# Recognition of an actinomycete DinB family protein by a helical minibinder

A tryptophan on one helix of the target, a DinB family protein from Actinomycetes, offered a broad aromatic surface close to several basic side chains. The site extended from there across neighbouring loops to the N-terminal helix.

Target sequence: MTAYVEAELDRLHPNRVLAREATSAAEYRAAWDAIEKQWGETIDRARRLPEAKLHERVDGEWSFVETQRHLLMAGDAWIGNAVLEEDAPYHSLGLPGGGVPAEASAKLLGLTLDAIPTLEEVLAPRLARMATMCRVVDELTEAELDRVCGRKPADLYPDKDYVVRRCLSVVLKEEAEHHRYAVRDLTVLEADTRTE

The starting binder had 78 residues and three helices: SNVTLEEAKEIVRGMLKHVRRLKKEVDEYGGSQWKKDFLDLLESWLEEVLAALEAGDEDIDMDEVQDIFFDSLDDFLD

All structures and effects reported here came from a structure prediction model, not from measurement, and real binding may differ.

## The turn after helix 1 and the target's N-terminus

The first design carried G30I, in the turn after binder helix 1, where glycine had grazed target R57, G60 and W62. Predicted affinity was far lower than for the starting binder, which remained the working design. The model found no reliable placement, perhaps because a branched side chain could not fit a turn shaped around glycine.

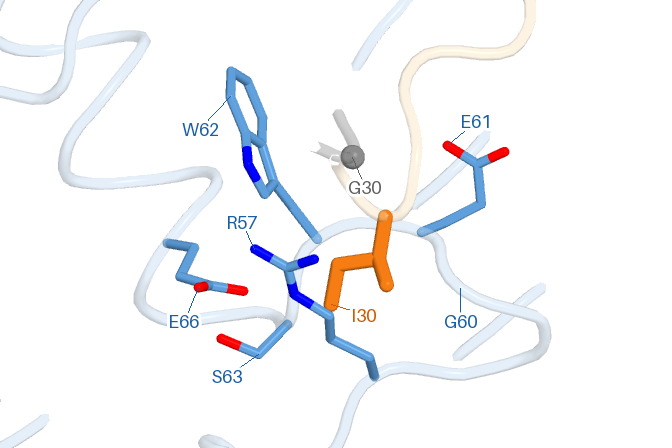
G30I overlaid on the earlier pose, with the old residue in gray, the new in orange, and target residues including R57, G60 and W62 in blue. Only one of the repeated predictions is pictured each time, with dashes for its possible hydrogen bonds; the text follows the consensus of the predictions, so the two can differ.

E28D and E64P came together. Binder E28 had brushed target R57, while E64, in helix 3, had touched and hydrogen-bonded to target T2. This design was a much poorer predicted binder, with no dependable pose. Proline may have disrupted the helix, although its effect was not isolated.

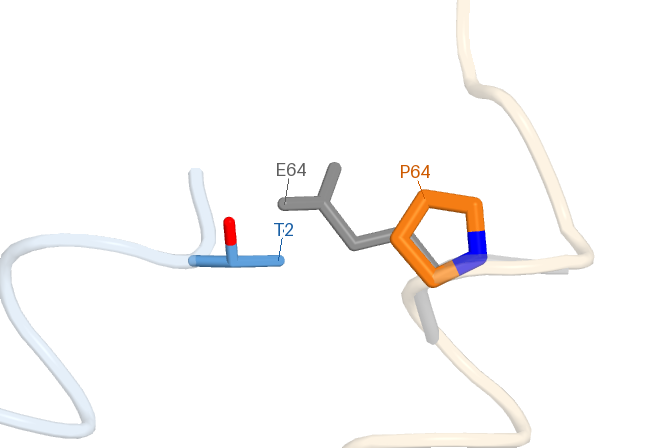
E64P beside target T2, overlaid on the earlier pose.

In binder helix 2, E48F replaced a glutamate that had hydrogen-bonded to target Y4. The substitution was predicted to be severely damaging, and the binder's position became uncertain. A phenyl ring cannot make that bond, and was probably a poor partner for the tyrosine hydroxyl.

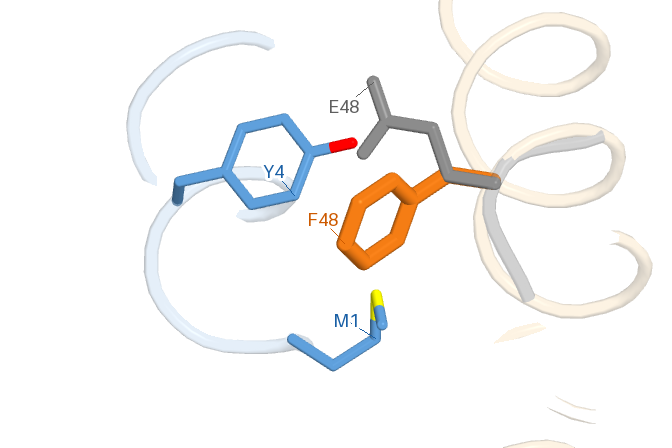
E48F near target M1 and Y4, overlaid on the earlier pose.

The next design combined Y29H and F76A. Binder Y29 had rested against target W62, P96, G98 and A102, with hydrogen bonds to R57 and P96, while binder F76 had covered target G99. By the model, the pair was far less likely to bind. No trustworthy complex emerged, and the smaller surface of either side chain could have been responsible.

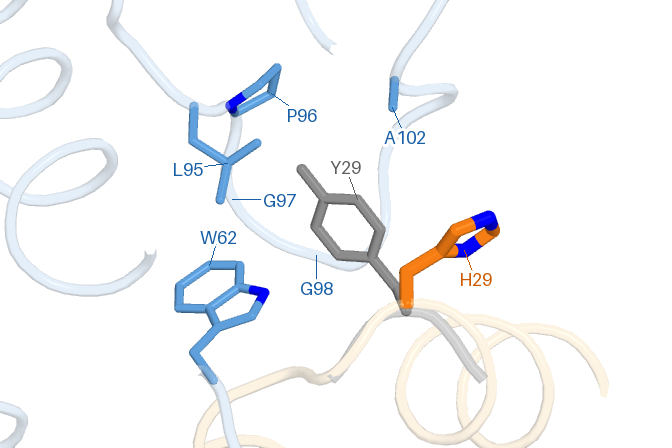
Y29H among target W62, P96, G98 and A102, overlaid on the earlier pose.

G31M altered a turn residue lying lightly against target G60, E61 and W62, and the accompanying W45Q removed a helix 2 ring from target Y4 and V5. The design was greatly inferior by the score and could not be placed with confidence. A strained turn, lost hydrophobic contact or both might explain this.

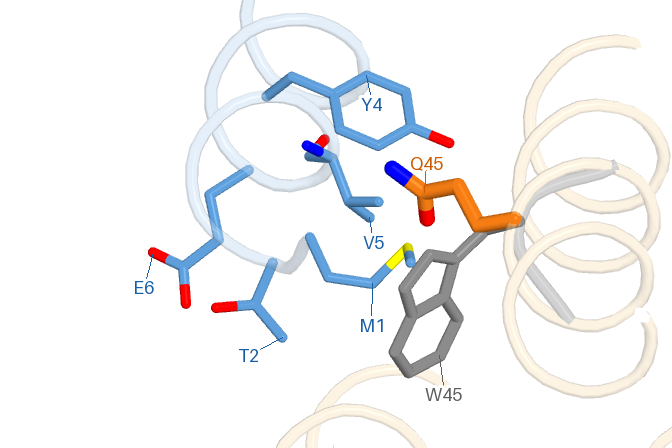
W45Q beside target Y4 and V5, overlaid on the earlier pose.

## Helix 3 and the start of helix 2

Q33E and D78L were applied to the still unchanged starting binder. Its Q33 had leaned on target Y181, and its terminal D78 had touched target W78 and V170 while forming salt bridges with R166 and K173. Predicted affinity was higher, and both substitutions entered the working design. E33 kept Y181 and paired with target R184, despite the like charge of target E61 nearby. L78 lay against target W78 and hydrogen-bonded through its backbone to N15. Either the new ion pair or a nonpolar partner for the tryptophan could have helped.

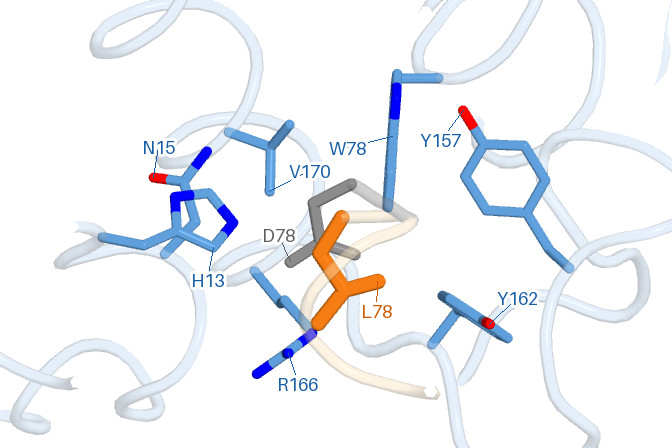
D78L with target residues including N15, W78, R166 and V170.

E64R alone reversed the charge of the binder glutamate bonded to target T2. The result was a far poorer predicted binder than the working design. With no credible pose, there were no contacts to show why.

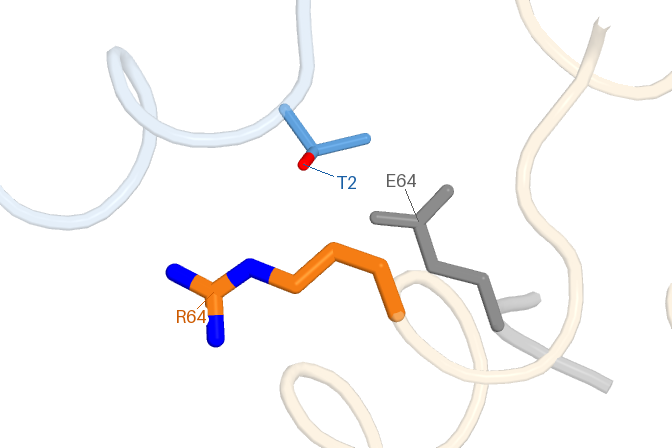
E64R next to target T2.

E25I changed a helix 1 residue that had no steady target contact, and W34Y changed a helix 2 ring resting on target H13. Together they were superior by the score and were kept. Y34 hydrogen-bonded to H13 and touched target L12, while I25 just reached target A104 and L156. The binder also shifted: its H18 and R21 bonded to the backbone of target L156 and D155, respectively, and its Y29 gave up the W62 contact and its bonds to R57 and P96. The gain may have reflected this reseating as much as either side chain.

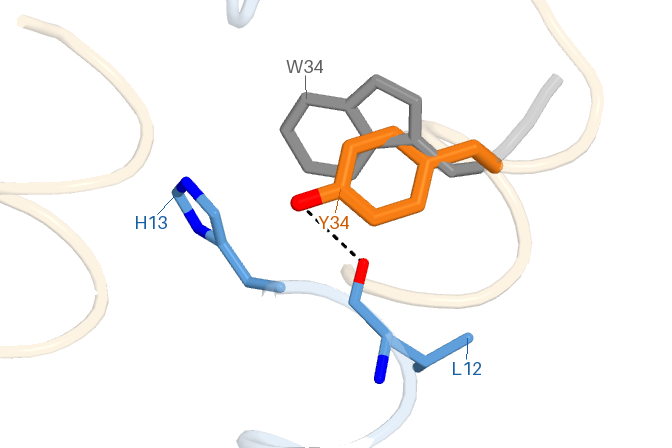
W34Y at target L12 and H13, with the old binder overlaid on the new pose.

In helix 3, E64N and F76Y altered the partners of target T2 and G99. Predicted affinity was essentially unchanged, and neither was retained. N64 lost the T2 hydrogen bond, whereas Y76 preserved a backbone-to-backbone bond with G99 and added a side-chain bond to it. The effects may have cancelled, or both may have been small.

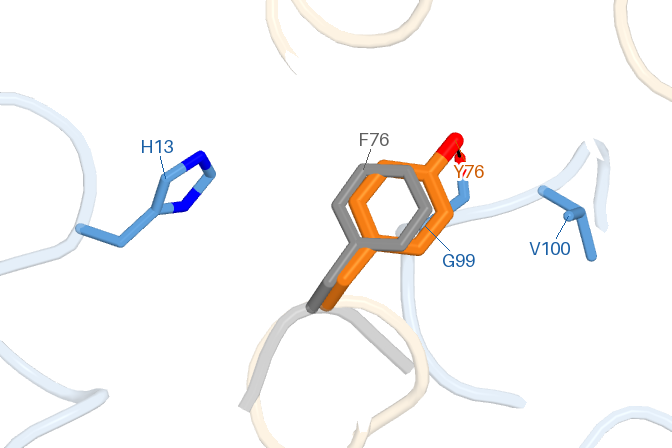
F76Y beside target H13, G99 and V100.

D74E lengthened a helix 3 acid that had touched target W78 and Y157 and paired with K160 and R166. It was predicted to be advantageous and joined the working design. Of those partners, E74 kept only W78 and R166. Its longer reach may have improved the salt bridge geometry, but the contacts alone did not explain the gain.

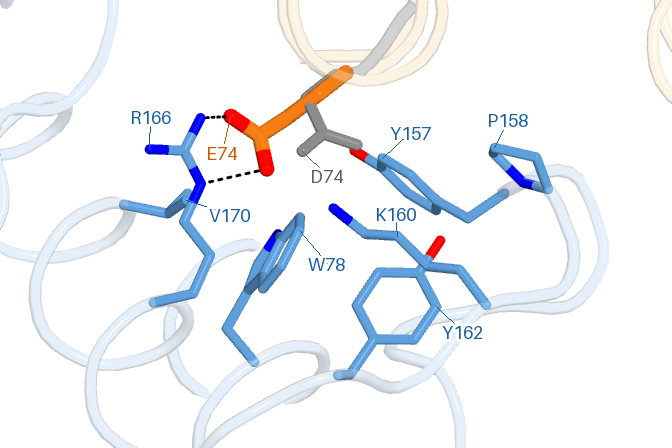
D74E among target W78, Y157, K160 and R166.

## The target's N-terminal helix and flanking loops

L42M, at a helix 2 position that had skimmed target L9, was paired with E64R, where the glutamate had bonded to target T2 near the like charge of E6. The pair was predicted to be tolerated, without benefit, and was not kept. M42 settled against L9, and R64 touched target T2 and A3 and formed a salt bridge with E6. Binder W45 and I68 lost contact with target Y4 and T2, respectively, possibly offsetting those additions. The earlier cost of arginine thus seemed to depend on the surrounding sequence or pose.

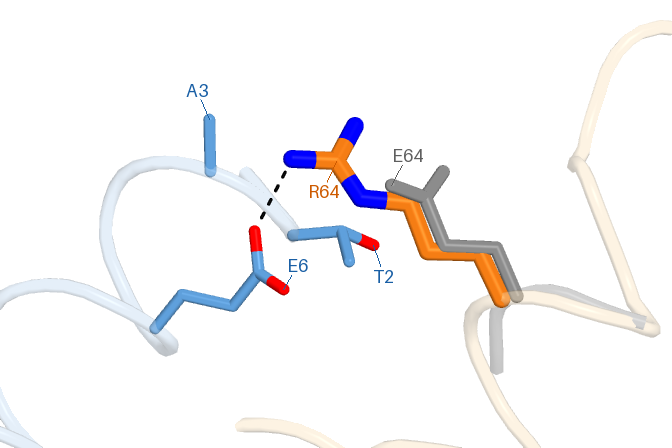
E64R with target T2, A3 and E6.

L42M, facing target L9, was tried again with E48D, which shortened the acid bonded to target Y4. This design was a better predicted binder, and both substitutions were carried forward. M42 again met L9, D48 kept the Y4 bond, and binder I25 sat more firmly on target L156. Fuller packing with the polar contact intact was a plausible cause, though neither substitution was tested alone.

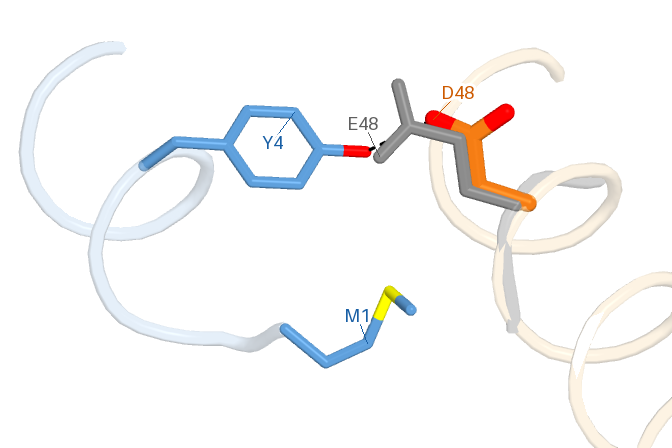
E48D near target M1 and Y4.

K35A trimmed a helix 2 lysine that had bonded to the backbone of target G98 and lain against G99. The model rated this design more likely to bind, and it became the working design. A35 scarcely reached G99, but binder F76 gained contact with target V100. Removing the long chain may have let the ring and loop fit more closely.

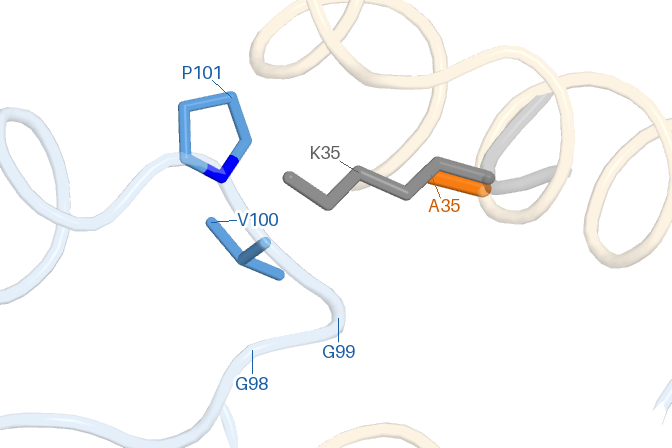
K35A beside target G98, G99, V100 and P101.

W45Y exchanged the binder ring lying on target Y4 and V5. The two designs were comparable by the score, so tryptophan stayed. Y45 touched target M1 and V5, while binder V49 and I68 lost contact with target M1 and E6, respectively. A smaller aromatic ring apparently sufficed.

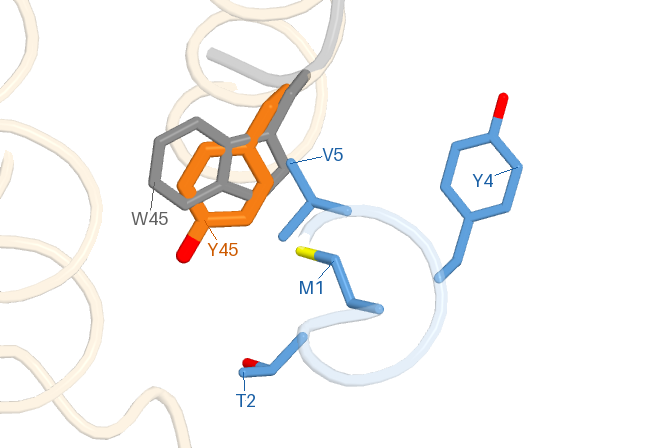
W45Y with target M1, T2, Y4 and V5.

I60F, in a binder loop touching target M1, was combined with L73M, in helix 3 against target P158. Predicted affinity stayed about level, and the working design was unchanged. Both residues kept their partners, and binder H18 gained contact with target L156 and Y157. These positions appeared to accept more than one hydrophobic shape.

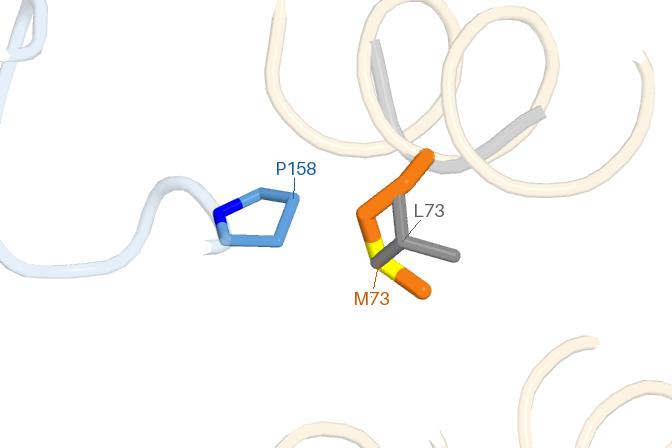
L73M beside target P158.

## The interface as a whole

The best design carried E25I, Q33E, W34Y, K35A, L42M, E48D, D74E and D78L. It was a far better predicted binder than the start, with a confidently modelled interface.

Final sequence: SNVTLEEAKEIVRGMLKHVRRLKKIVDEYGGSEYAKDFLDLMESWLEDVLAALEAGDEDIDMDEVQDIFFDSLEDFLL

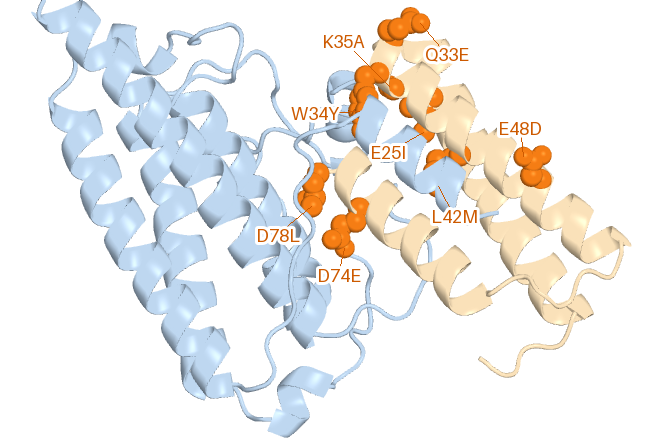
The final complex, with the target in pale blue, the binder in pale orange and side chains that differ from the start as orange spheres.

The predictions favored nonpolar cover for the target's N-terminal helix, supplied by binder F38, L41, I68 and aromatic rings at 34 and 45, with an acid at 48 bonding to target Y4. Around target W78, they favored a glutamate at binder 74 paired with R166, and accommodated leucine at 78. Hydrophobic binder residues L22, F69, F70, L73 and L77 covered the target's L156–P158 loop, while F76 met target G99 and V100, with alanine preferred over lysine at binder 35.

The model argued against phenylalanine at 48 and, depending on context, arginine at 64. Paired substitutions also suggested avoiding bulky replacements for the turn glycines, proline in helix 3, and smaller side chains such as histidine at 29, glutamine at 45 or alanine at 76.